# Nanobody variants against a bacterial carrier domain

The starting design was a 120-residue nanobody (VHH) set against a largely helical face of a bacterial carrier domain-containing protein. All structures and binding effects here were computed, not measured.

Target sequence: MPILHDMDAILREELGRRNCFPEHIQPEDQLTSLGFDSSSVLRVISVMEEHYELDYEKMTDGLWTVADLLRLISSK

Starting nanobody: QVQLQESGGGLVQPGGSLRLSCAASGSISRIKSMGWYRQDPGKGRELVALILSPGLADYAGSVKGRFTISRDNAKNTVYLEMSSLKPEDTAVYYCNARARLYDGRTGSFWGQGTQVTVSS

Numbering runs sequentially along each chain, without an antibody scheme. Residues belong to the nanobody unless marked as the target's.

In CDR1, R30 and K32 formed salt bridges with target E53, while K32 and S33 hydrogen-bonded to target E49. CDR2 lay across target S39, L42, S46, Y56 and M59. In CDR3, R98 and R100 paired with target E50 and E53, respectively. Each trial modified the incumbent, the best design up to that point.

## Trial 1: R98->V + G107->R

R98 hydrogen-bonded to target S46 and paired with E50, which G107 only grazed. The variant scored about level with the incumbent and was not kept. V98 rested against target E49 and E50, and R107 stayed peripheral. New hydrogen bonds, from S33 to target S46 and D58 to target S38, may have offset those lost.

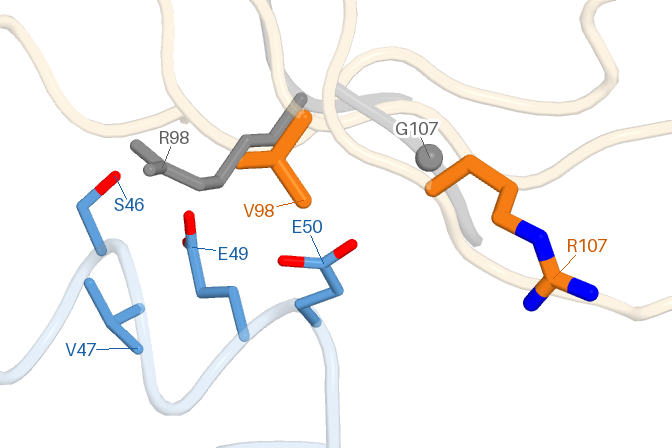
R98->V + G107->R near target S46, E49 and E50, with old side chains gray, new ones orange and target residues blue. Each close-up shows one of several predicted models, with close polar atoms joined by dashes; the description keeps to bonds found in a majority of the models.

## Trial 2: P54->F + A57->V

P54 leaned on target Y56, and A57 brushed target L42. The predicted loss was large. No reliable pose emerged, perhaps because losing proline and adding bulk reshaped CDR2.

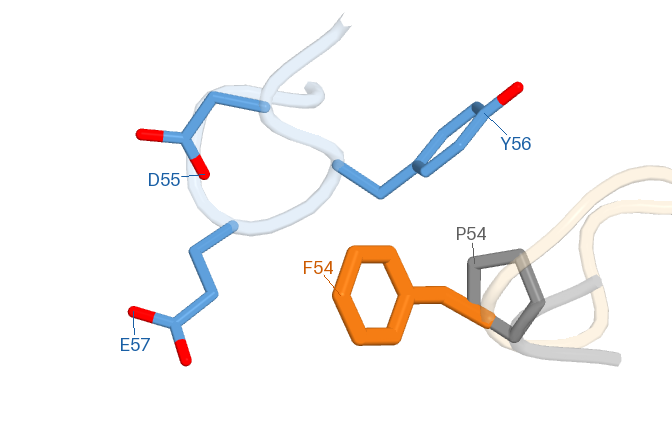
P54->F overlaid on the incumbent's pose, beside target D55, Y56 and E57.

## Trial 3: L52->F + L56->I

L52 touched target Y56, and L56 touched target M59. The modelled interface improved, making this the incumbent. I56 kept its partner, while F52 reached target L42, I45, S46, E49, Y56 and M59. The broad ring probably covered this mostly hydrophobic patch better, though neither change was tested alone.

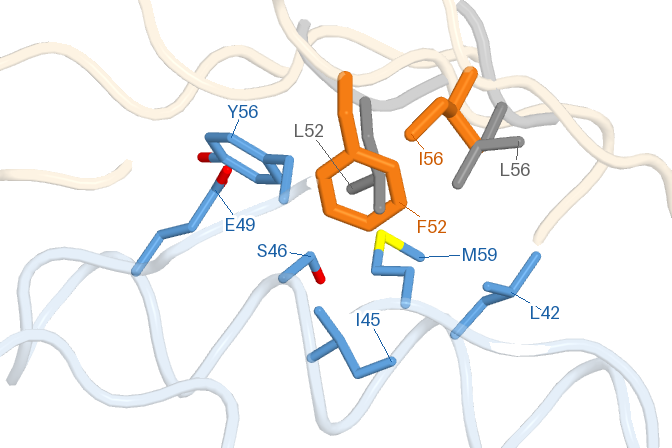
L52->F + L56->I among target L42, I45, Y56 and M59.

## Trial 4: R30->N + S53->W

R30 paired with target E53, and S53 skimmed target Y56. This variant scored far below the incumbent. Its placement was uncertain, but asparagine cannot form a salt bridge, and tryptophan may have crowded the loop.

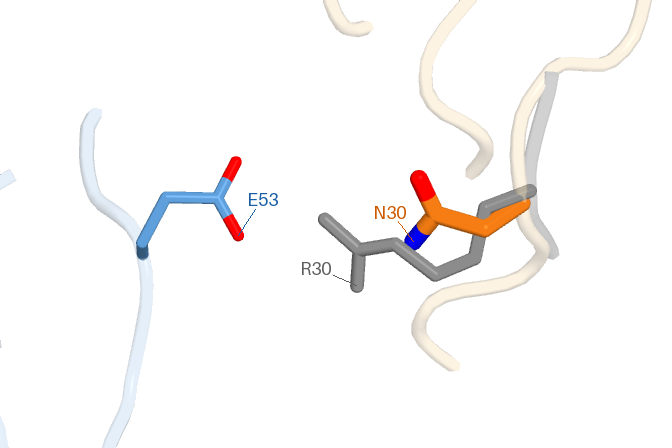
R30->N overlaid on the incumbent's pose, near target E53.

## Trial 5: S53->Y + T106->N

S53 lay at the edge of target Y56, and T106 against target E50. The modelled interface deteriorated sharply. N106 still met target E50, while Y53 found no consistent partner. These small contact differences did not explain the loss.

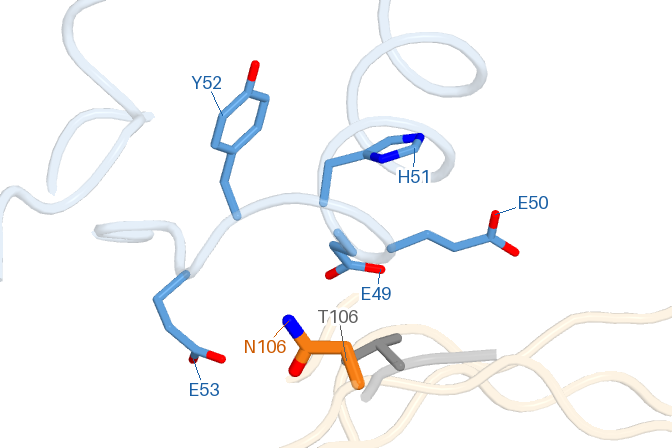
T106->N beside target E49 and E50.

## Trial 6: S53->Q + D58->G

S53 had little contact with target Y56, and D58 sat against target L42. A predicted gain followed, and both changes were kept. Q53 and I56 now engaged target Y56 as P54 left it. G58 hardly touched the target, but framework L47 reached target L42 and R43. Removing a charge beside the target's leucine may have allowed closer seating.

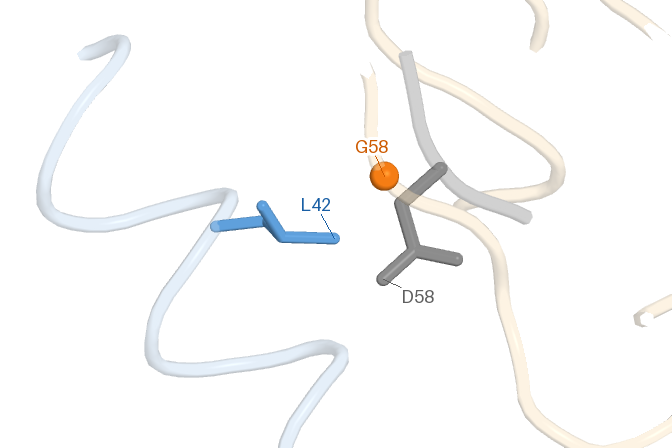
D58->G next to target L42.

## Trial 7: S33->Q + Y59->M

S33 made two hydrogen bonds to target E49, one through its own backbone, and Y59 grazed target S38 and L42. The result was a large predicted loss. The variant could not be placed reliably; glutamine was possibly too long for serine's close bonding geometry.

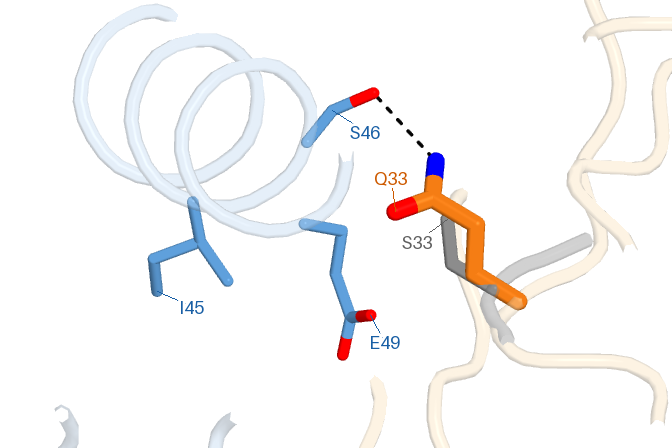
S33->Q near target I45, S46 and E49.

## Trial 8: G58->F + T106->N

G58 bordered target L42, and T106 touched target E49 and E50. The pair scored far below the incumbent. No dependable pose was found. A ring at 58 may have obstructed the approach, although N106 had also featured in trial 5's loss.

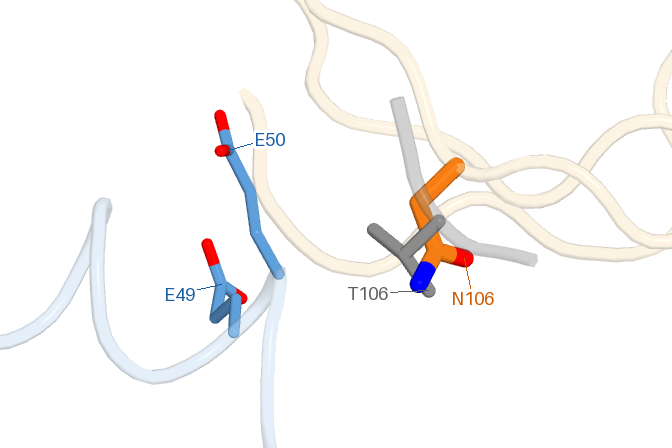
T106->N alongside target E49 and E50.

## Trial 9: K32->Y + F52->L

K32 bonded to the backbone of target E49 and Y52 and paired with E53. F52 spanned the hydrophobic patch. The modelled interface deteriorated greatly. The pose shifted: Y32 merely rested on target E49 and E50, L52 lost target E49 and M59, S33 lost its hydrogen bonds, and R30 switched from target E53 to E49. Both CDR1 and CDR2 apparently lost their grip.

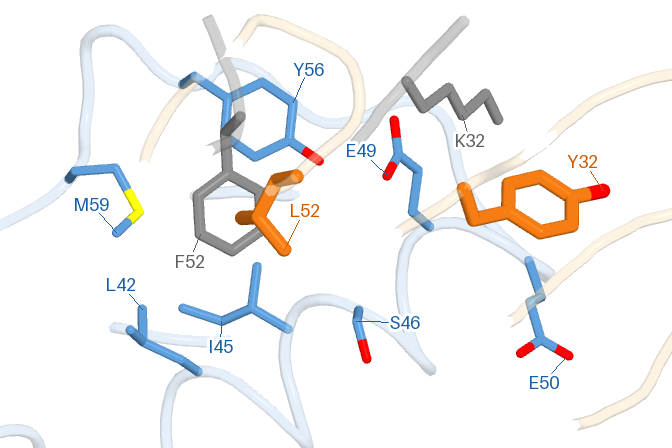
K32->Y + F52->L with target I45, E49, E50 and Y56.

## Trial 10: K32->R + Y59->P

K32 held target E49, Y52 and E53, whereas Y59 only skirted target S38 and L42. The predicted loss was severe. With no trustworthy pose, the cause stayed open: arginine preserved charge but altered geometry, and proline could have distorted the strand.

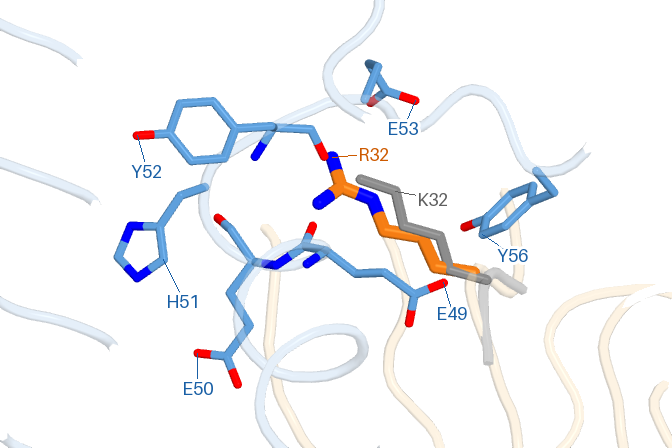
K32->R overlaid on the incumbent's pose, near target E49, Y52 and E53.

## Trial 11: S33->T + L50->D

S33 bonded to target E49, and L50 lay against target L42. The variant fell far below the incumbent. Its position was unresolved. Burying aspartate against leucine was probably costly, and threonine's methyl may have crowded the hydrogen bonds.

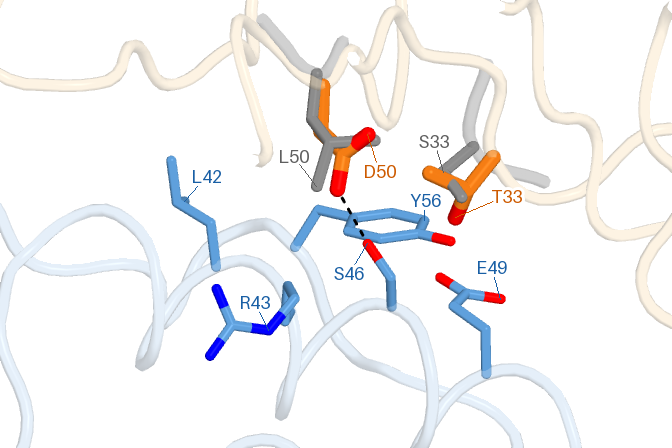
S33->T + L50->D facing target L42, S46 and E49.

## Trial 12: F52->V + G58->L

F52 covered target I45, S46, E49, Y56 and M59, while G58 brushed target L42. A large predicted loss resulted. No convincing pose remained, plausibly because valine underfilled one site while leucine overfilled the other.

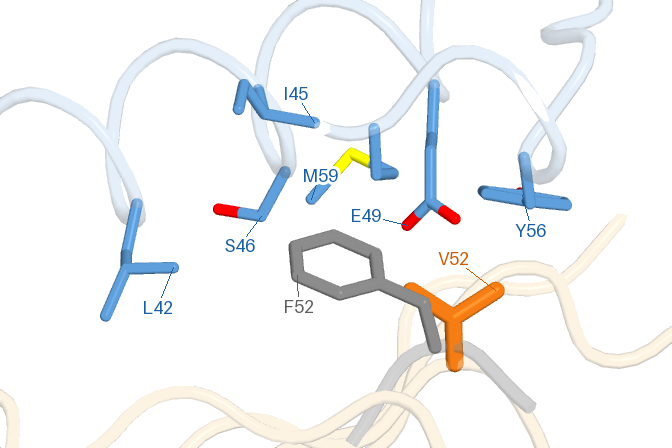
F52->V overlaid on the incumbent's pose, among target I45, Y56 and M59.

## Trial 13: R98->V + G107->R

Trial 1's changes were applied to the current incumbent, where R98 still bonded to target S46 and E50 and G107 had no regular partner. The modelled interface improved, and this became the incumbent. V98 touched target E49, R107 grazed target E50, and framework Y37 reached target R43, while L47 left target S39 and F52 left target S46. A shorter residue at 98 may have suited the seating of the remodelled CDR2, so the pair's value seemed to depend on context.

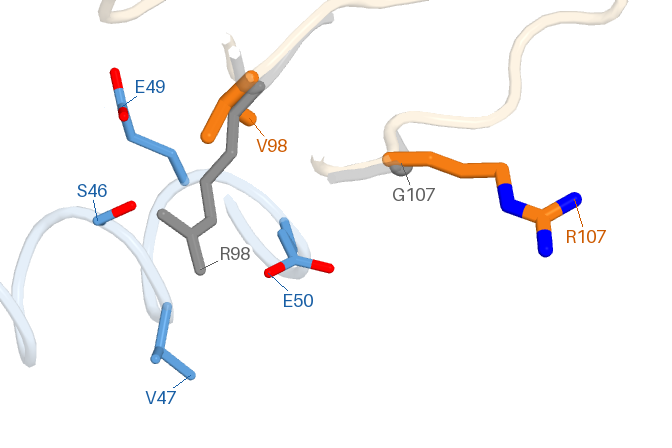
R98->V + G107->R around target S46, E49 and E50.

## Trial 14: F52->L + V98->R

F52 contacted target L42, I45, E49, Y56 and M59, and V98 touched target E49. Restoring both original residues scored below the incumbent. R98 regained its hydrogen bonds and salt bridge, but L52 reached only target I45, S46 and Y56. L47 also lost target L42, and K32 its bond to target Y52. The recovered polar contacts apparently did not compensate.

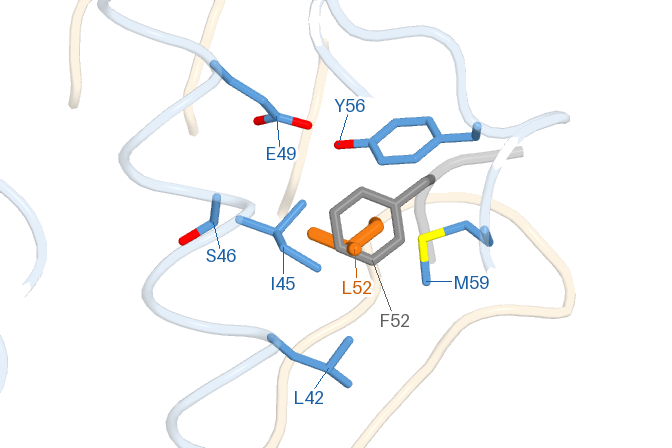
F52->L facing target I45, S46, Y56 and M59.

## Trial 15: R30->W + S108->N

R30 paired with target E53, and S108 skimmed target E50. The modelled interface deteriorated markedly. N108 gained a hydrogen bond to target E50, but W30 had no lasting contact, S33 lost its backbone bond and T106 left target E50. As in trial 4, removing the charge at 30 was a plausible cause.

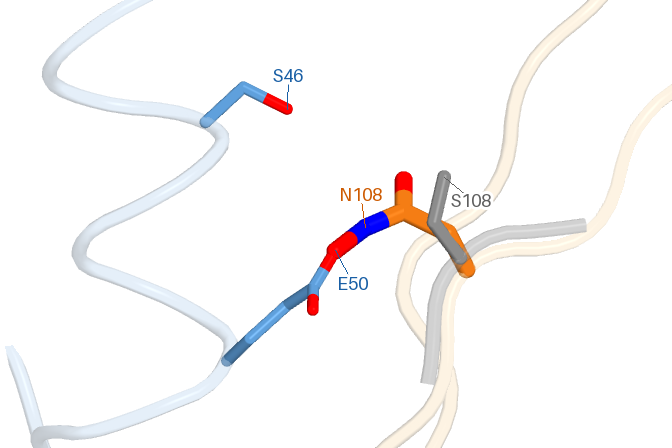
S108->N near target S46 and E50.

## Trial 16: F52->I + N96->I

F52 filled the hydrophobic patch, and N96 grazed target S46. The predicted loss was large. The pose moved, leaving I52 only target Y56 and I96 no stable partner. R30's salt bridge, S33's backbone bond and L47's contact with target L42 disappeared, suggesting that the ring had helped position the whole nanobody.

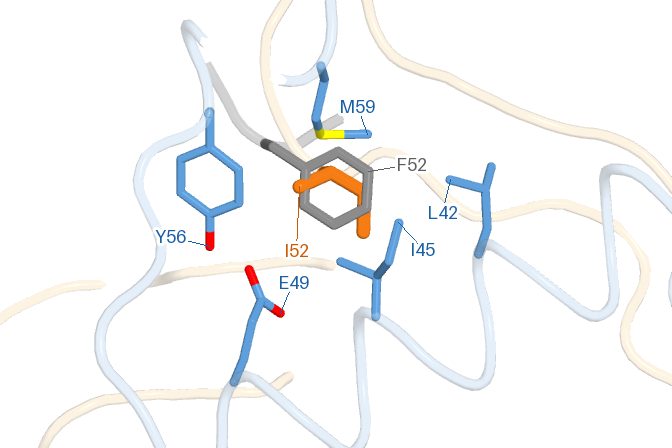
F52->I among target L42, I45, Y56 and M59.

## Trial 17: F52->L + G58->V

F52 and G58 both faced target L42, the glycine only marginally. This pair scored far below the incumbent. No pose was well supported. Since L52 had accompanied a milder loss in trial 14, a branched side chain at 58 likely added to the damage.

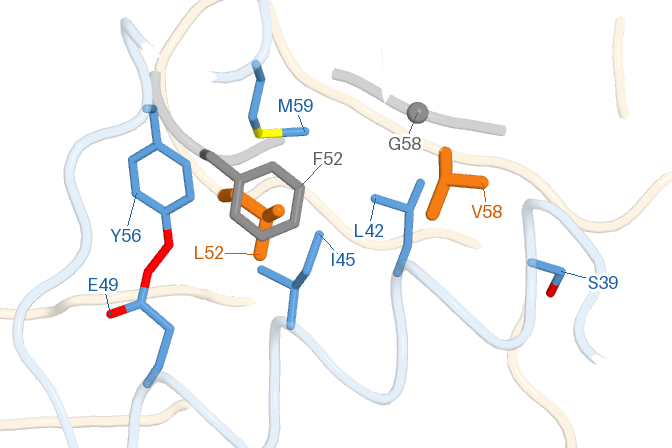
F52->L + G58->V near target S39, L42 and M59.

## Trial 18: L50->D + S108->Y

L50 rested on target L42, and S108 lightly touched target E50. Again there was a heavy predicted loss. The pose was indeterminate, as in trial 11, consistent with aspartate suiting this nonpolar spot poorly, though tyrosine's bulk could have contributed.

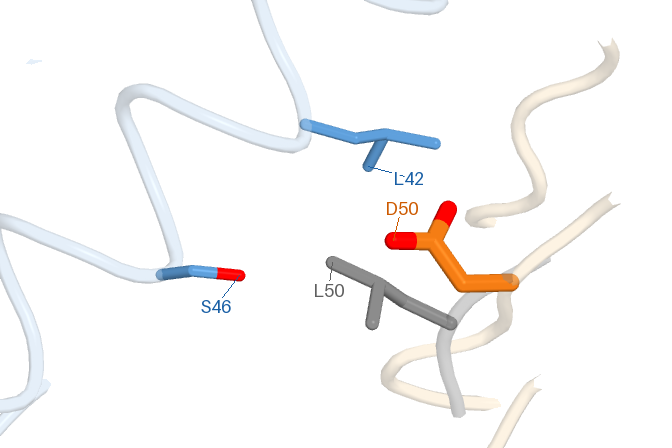
L50->D beside target L42 and S46.

## The final design

Trial 13 gave the best design, carrying L52->F + S53->Q + L56->I + D58->G + R98->V + G107->R. It scored far above the start, although its predicted interface was only moderately confident.

Final nanobody: QVQLQESGGGLVQPGGSLRLSCAASGSISRIKSMGWYRQDPGKGRELVALIFQPGIAGYAGSVKGRFTISRDNAKNTVYLEMSSLKPEDTAVYYCNAVARLYDGRTRSFWGQGTQVTVSS

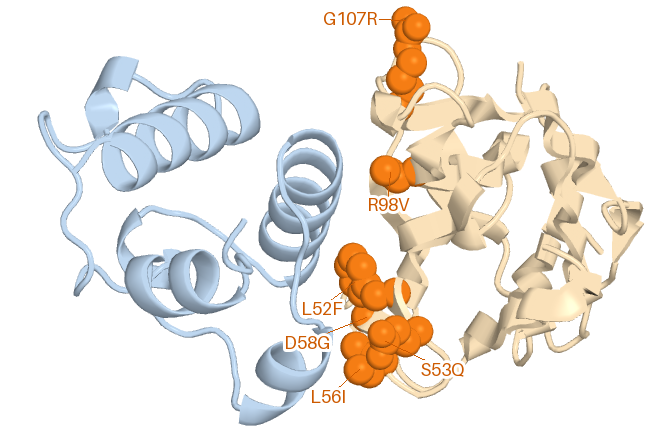
The final complex, with the target pale blue, the nanobody pale orange and side chains differing from the start as orange spheres.

## What this target wants

Because changes came in pairs, single-position preferences remained inferences. The predictions favored covering target L42, I45, Y56 and M59 with aromatic F52, flanked by hydrophobic L50 and I56, with Q53 against target Y56. Glycine at 58 and valine at 98 accompanied framework contacts from L47 to target L42 and R43, and from Y37 to target R43. At the acidic edge, the predictions favored positive R30 and K32 facing target E53, and small S33 bonding to target E49.

They disfavored aliphatic residues at 52, aromatics at 53, bulk at 58, aspartate at 50, asparagine at 106 and the replacements tried in CDR1. A salt bridge from position 98 to target E50 appeared dispensable.